Shaping a minibinder against an EVE domain protein

How does a helical binder settle onto a surface that mixes oily and polar chemistry? The target, an EVE domain protein from Marine Group I, presents β-strands and loops where leucine, isoleucine and phenylalanine lie beside histidine, glutamine and lysine. A binder has to cover the hydrophobic side chains while leaving polar groups with either water or a partner.

The target sequence: MAAKTKNHYILVGDRKTWNISLREHVWGFSEKTKGFWTNCQIGDLVAFYVTSPMKKIIGFGIIDQKFENDDLLWTDEKLQKSAIWKYRINLKILHVQNNWRKGISPPKEIILNQGRKKFLLLCFIL

The starting minibinder, 94 residues long: MEEKIEKFLKELREFIYKEYPKLKNLSEENLKKLAKKVTEKVKEVLGPEQEAPTVLLLAMGFSEAKSFEEGVKLFKKYYKEYLREVGVKKLEEN

The two are predicted to dock like this:
Amino acid sequence: MAAKTKNHYILVGDRKTWNISLREHVWGFSEKTKGFWTNCQIGDLVAFYVTSPMKKIIGFGIIDQKFENDDLLWTDEKLQKSAIWKYRINLKILHVQNNWRKGISPPKEIILNQGRKKFLLLCFIL
Amino acid sequence: MEEKIEKFLKELREFIYKEYPKLKNLSEENLKKLAKKVTEKVKEVLGPEQEAPTVLLLAMGFSEAKSFEEGVKLFKKYYKEYLREVGVKKLEEN
Repeated sequence: MAAKTKNHYILVGDRKTWNISLREHVWGFSEKTKGFWTNCQIGDLVAFYVTSPMKKIIGFGIIDQKFENDDLLWTDEKLQKSAIWKYRINLKILHVQNNWRKGISPPKEIILNQGRKKFLLLCFIL
Repeated sequence: MEEKIEKFLKELREFIYKEYPKLKNLSEENLKKLAKKVTEKVKEVLGPEQEAPTVLLLAMGFSEAKSFEEGVKLFKKYYKEYLREVGVKKLEEN
């Protein structure tokens, strides 16, 4: 018998994507990443990672709802006139850095995955 | 859980005060060693399920902090809010 394991995620997107997602309090997964959406649970912790050139974790939150929606929301969806990220979650945003440049620079091993069970090896700047 | 967090923070403070005189600078290598030891302490005191949230919230608190004590204060604020939200969401699921 297998018990469910609590998972946590790093959500990876560019600056334009995060501007929209933080304004709307929503994140989306594609058909390629549907597995993460299927496995995630309400209450899971998510970190917000902004890709190059920023390369920073700028905040974190909690998944507070899961749903499907094919309304066009993100810039790429509107440009392509296609629902790319139909598998969605609502974000309870707990914290976002006022200055994204002062966010956390995670090890590159973490950046390559949007998946669960990442060991966060963080360098403290004291 | 609050008691475990206070125990963890007490042990973290003691660990840092003991190790900083032996770490003469904050090289990237020494910071990685410190992060690894902190991660092991989190798993030991708070349990493996708390590794990711604790390490992330520590990093967020200390990235904004101007002192160790401010970092601890921010971490405790974030962690309490995280635990509260997780508890509320689990109750709503039932």

Nothing here is measured; every structure and outcome is a computed prediction.

The starting binder meets the target mainly through helices 3 and 4. Each design makes one or two substitutions in the binder, starting from the best design so far, and is compared with it.

Design 1. E81->L improves predicted affinity. In helix 4, the glutamate rests against the target's L94, while the leucine only grazes it. Elsewhere, binder M60 gains contacts with target G59 and H95. The benefit may come from removing a charge beside a hydrophobic residue, or from the better seating of M60. The substitution carries forward.

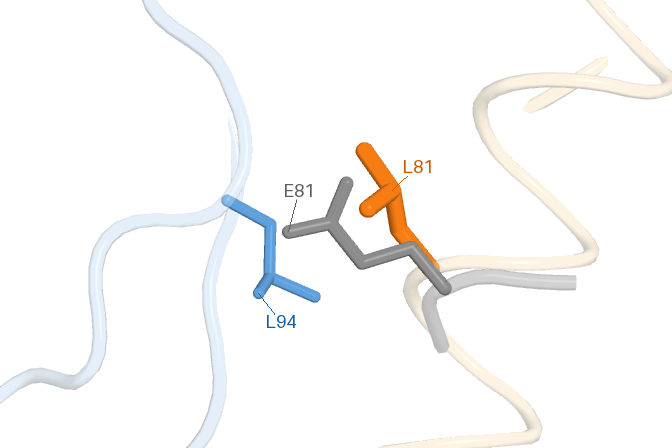
E81->L beside target L94, with the old side chain in gray, the new one in orange and the target in blue. Throughout, dashed lines are the polar contacts of just the one model drawn; some don't hold up in repeat predictions, and the text doesn't count them.

Design 2. With L56->K and L81->V, predicted engagement with the target fades sharply. Binder L56, in helix 3, lies against target L45, A47 and I57, and binder L81 brushes target L94. The variant cannot be placed reliably on the target. A lysine charge in that oily patch is the likelier culprit, though the valine may contribute. Neither is kept.

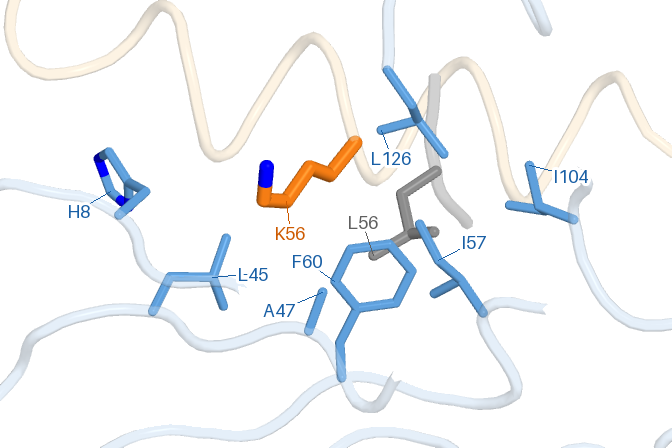
L56->K among target residues including L45, A47, I57 and F60.

Design 3. Y78->F with Y82->L gives higher predicted affinity. Both sit in helix 4. F78 keeps the tyrosine's contacts with target F60 and H95 but gives up its hydrogen bond to H95, while L82 keeps target I62 and releases L45. The binder shifts: its E49 gains a backbone hydrogen bond to target H8, its P53 meets target L45 and its V86 meets target I62, while some helix 3 contacts lapse. Trimming the tyrosines may allow a better overall fit, and both substitutions carry forward.

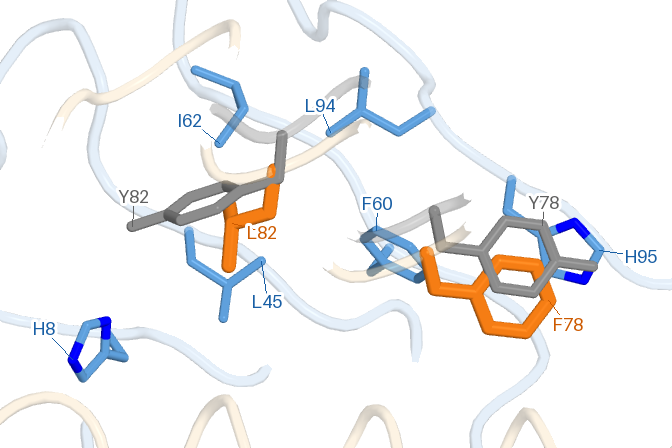
Y78->F and Y82->L with target L45, F60, I62 and H95.

Design 4. For P53->L, the predicted outcome is a large loss of affinity. The helix 3 proline nestles against target H8 and L45, and with leucine no dependable bound arrangement emerges. Hydrophobicity alone seems insufficient here, perhaps because proline also supplies a compact shape and a constrained backbone. Proline stays.

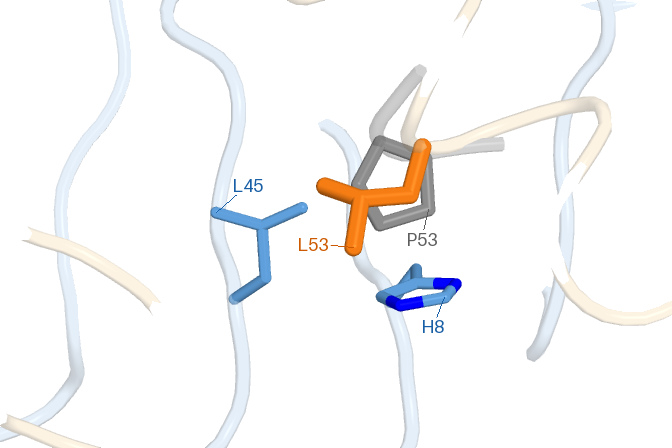
P53->L beside target H8 and L45.

Design 5. Carrying S63->F, the modelled complex appears far less stable. The helix 3 serine makes a hydrogen bond to target Q97, whereas phenylalanine leans on target I104. The new hydrophobic contact apparently cannot make up for the lost polar partner or the added bulk, and the substitution is dropped.

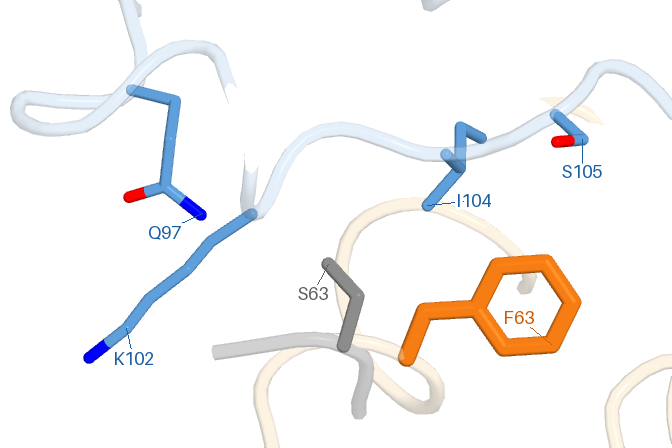
S63->F with target Q97, K102, I104 and S105.

Design 6. The L82->A variant is predicted to bind much less strongly. Leucine sits against target I62, but alanine only skims target L94. The binder moves, and despite some new contacts, its P53 leaves target L45 and its L56 leaves target I57. A methyl group is probably too small to support helix 4 here. L82 remains.

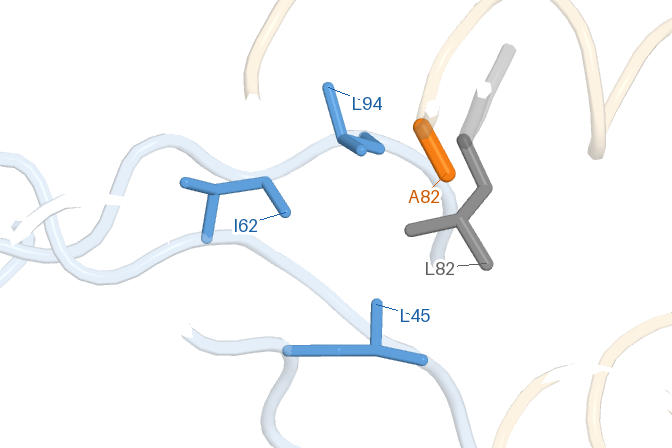
L82->A with target L45, I62 and L94.

Design 7. E64->D severely compromises predicted affinity. From helix 3, glutamate forms hydrogen bonds to target H95 and Q97. Aspartate makes neither, only brushing Q97 and K102, and the repositioned binder also loses its backbone bond to target H8. Both side chains carry the same charge, so the missing methylene, and hence reach, is the likely cause. Glutamate stays.

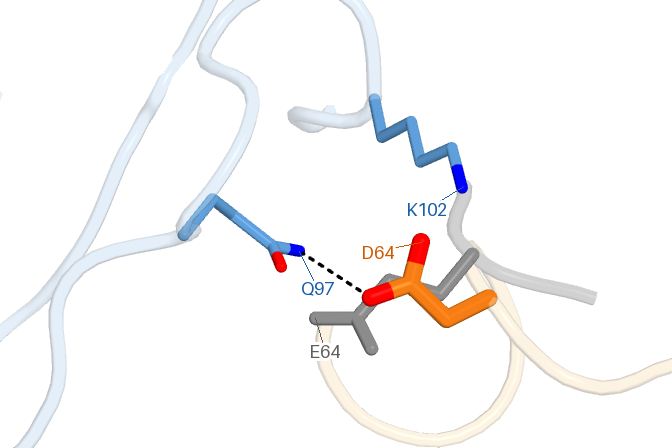
E64->D near target Q97 and K102, with the old binder laid onto the new pose.

Design 8. With E64->D and L81->W, modelled engagement falls steeply. The replaced glutamate bonds to target H95 and Q97, and the replaced leucine touches target L94. The new complex is too uncertain to read contacts from. Aspartate is already damaging alone, so we learn only that tryptophan does not rescue it. Both are discarded.

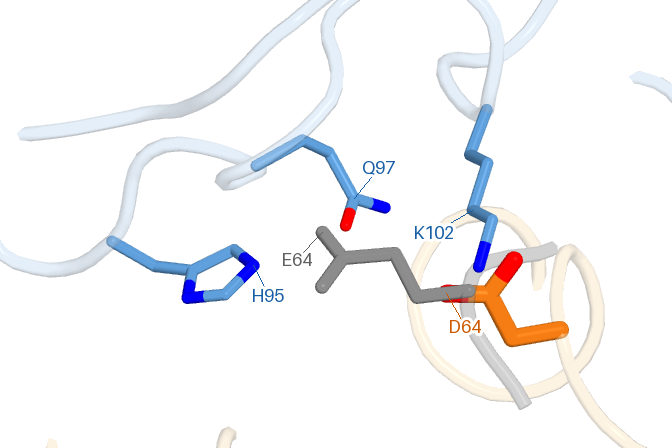
E64->D with target H95, Q97 and K102.

Design 9. L56->I with V86->H gives much lower predicted affinity. Binder L56 contacts target I57, and V86, in helix 4, lies over target G43 and I62. The variant finds no convincing placement. Isoleucine branches closer to the backbone than leucine, and histidine brings a polar ring to a hydrophobic contact, so either could spoil the fit. Neither carries forward.

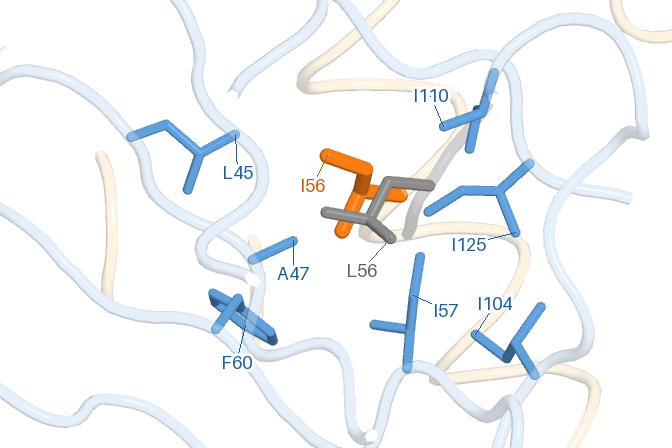
L56->I among target residues including L45, A47, I57 and F60.

Design 10. For A52->T with L57->W, the prediction is a large loss of affinity. In helix 3, A52 lightly touches target H8 and I110, while L57 rests on target F60. No trustworthy structure of the complex results. Both replacements add bulk, making crowding plausible, but this pair cannot separate their effects. Both are dropped.

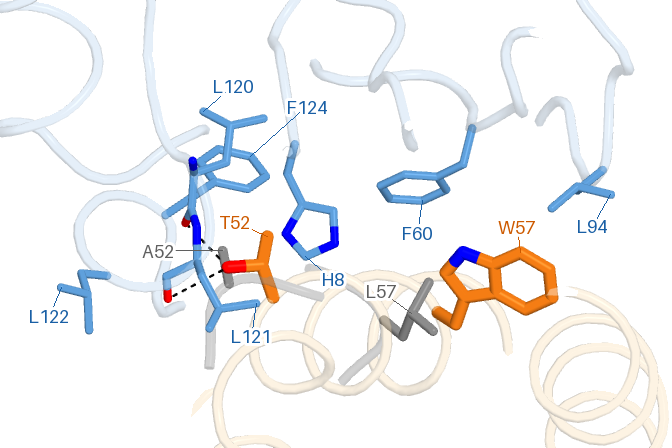
A52->T and L57->W with target residues including H8, F60 and L94.

Design 11. Carrying F78->Y and V86->E, the computed complex looks far less stable. Tyrosine keeps the ring contacts with target F60 and H95 and restores the hydrogen bond to H95. Glutamate gives up valine's hold on target G43 and I62 and finds no lasting partner. The binder shifts, losing its backbone bond to target H8. Either substitution may be responsible, but regaining a hydrogen bond evidently does not guarantee a better design. F78 and V86 stay.

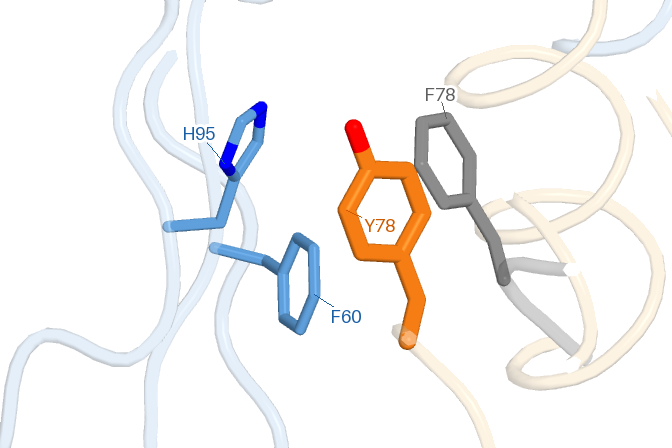
F78->Y beside target F60 and H95, with the old binder laid onto the new pose.

Design 12. The P53->S variant is expected to bind much less strongly. Where proline contacts target H8 and L45, serine keeps only a glancing touch on L45. The binder picks up contacts with target F60 and K102 but loses the backbone bond to H8. With both leucine and serine faring poorly, proline's particular shape seems to matter, and it is retained.

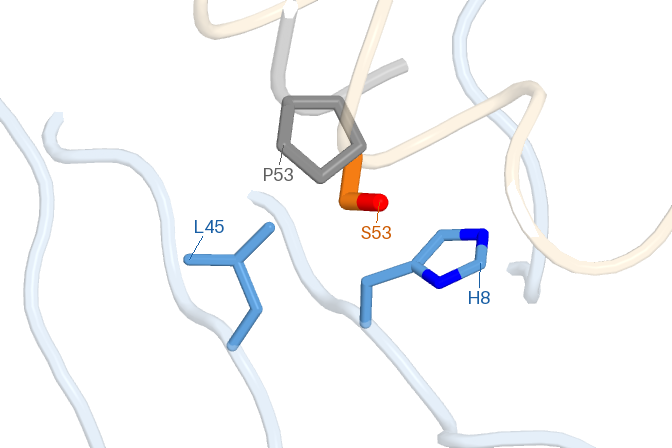
P53->S beside target H8 and L45.

Design 13. P53->R with L56->I strongly compromises predicted affinity. Arginine still contacts target H8 but not L45. Isoleucine loses leucine's contact with target I57 and merely skirts L45 and I104. The binder moves, and the backbone bond to H8 disappears again. Helix 3 probably sits less snugly, though the blame cannot be divided. Both are set aside.

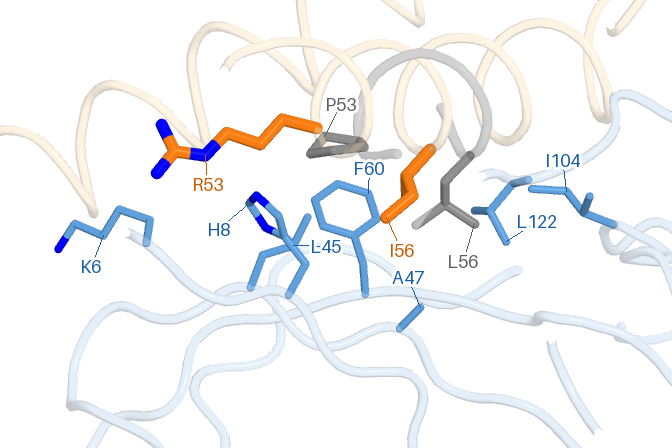
P53->R and L56->I with target residues including H8, L45 and I104.

Design 14. With S63->Q and E64->N, predicted engagement weakens greatly. The old pair's hydrogen bonds to target H95 and Q97 vanish. Glutamine hovers by the target loop of K102, G103 and I104, while asparagine touches K102 and bonds to its backbone in a shifted complex. Polarity alone appears inadequate without suitable length and geometry. S63 and E64 remain.

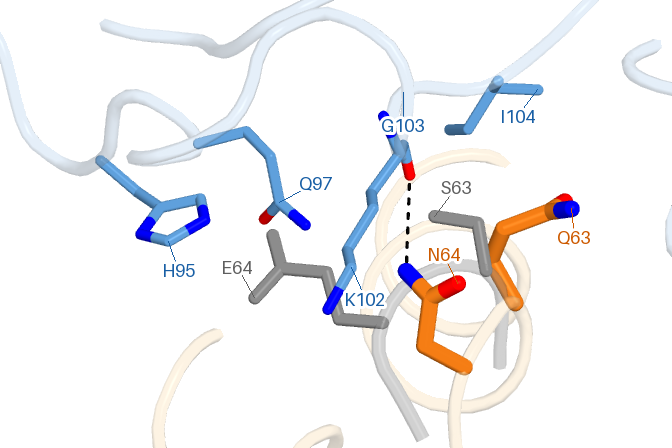
S63->Q and E64->N with target H95, Q97, K102, G103 and I104.

Design 15. L57->F with K76->L gives higher predicted affinity. Phenylalanine, like leucine, lies against target F60, now pairing two aromatic rings. Position 76, in helix 4, makes no consistent target contact before or after. Binder V55 gains target E109, while binder M60 loses target Q97. The ring pairing is a plausible explanation, but an indirect effect of L76 cannot be excluded. Both carry forward.

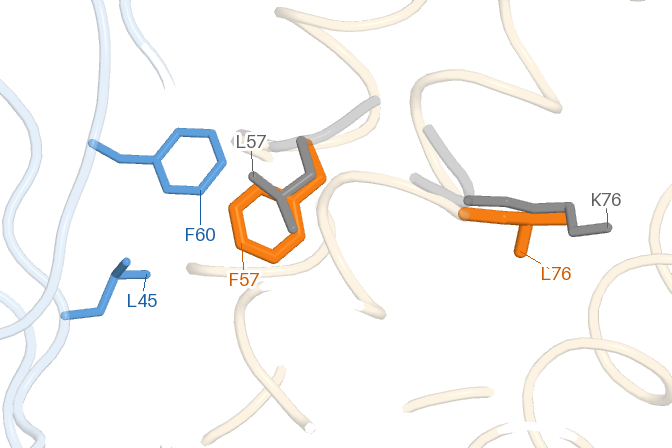
L57->F and K76->L, with target L45 and F60.

Design 16. For F57->W, the predicted outcome is a large loss of affinity. Phenylalanine sits against target F60, whereas the tryptophan variant has no well-defined position on the target. The site seems to accommodate leucine or a single ring but not the larger indole, which would also fit design 10. F57 stays.

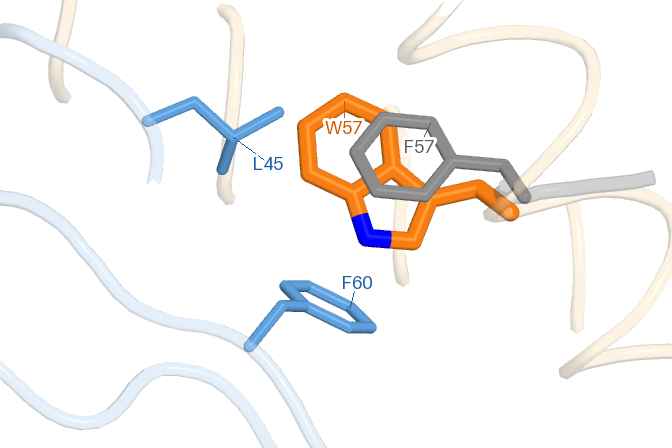
F57->W beside target L45 and F60.

The overall best is design 15, which carries L57->F, K76->L, Y78->F, E81->L and Y82->L. It is predicted to bind far better than the starting binder, with a confidently modelled interface.

Its sequence: MEEKIEKFLKELREFIYKEYPKLKNLSEENLKKLAKKVTEKVKEVLGPEQEAPTVLFLAMGFSEAKSFEEGVKLFLKFYKLLLREVGVKKLEEN

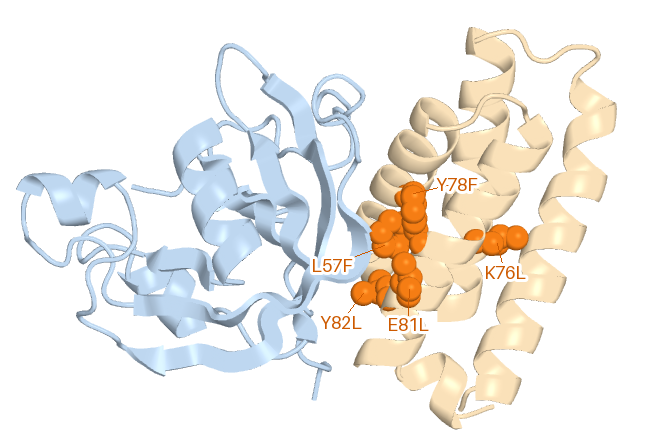
The whole final complex, with the target in pale blue, the binder in pale orange and side chains that differ from the start as orange spheres.

What does this target want from a binder? Along helix 3, the predictions favor closely fitted hydrophobic side chains: proline at 53 against target H8 and L45, leucine at 56 against target I57, and phenylalanine at 57 against target F60. Binder A52, V55 and M60 extend that surface toward the target's loops. Polar anchors flank it, with the backbone of binder E49 bonding to target H8 and a glutamate at 64 long enough to reach target H95 and Q97.

Along helix 4, the favored combination has phenylalanine at 78 against target F60 and H95, leucine at 81 beside target L94, and valine at 86 over target G43 and I62. Binder E85, never varied, adds a salt bridge to target K92. Serine at 63 and leucine at 82 are not among the final model's contacts, yet a single substitution at either has a large predicted cost, so both are worth keeping.

The predictions argue against replacing the proline at 53, shortening the side chain at 64, cutting 82 down to alanine, or placing tryptophan at 57 or phenylalanine at 63. More tentatively, since the evidence comes from paired substitutions, they disfavor lysine or isoleucine at 56 and polar side chains at 86.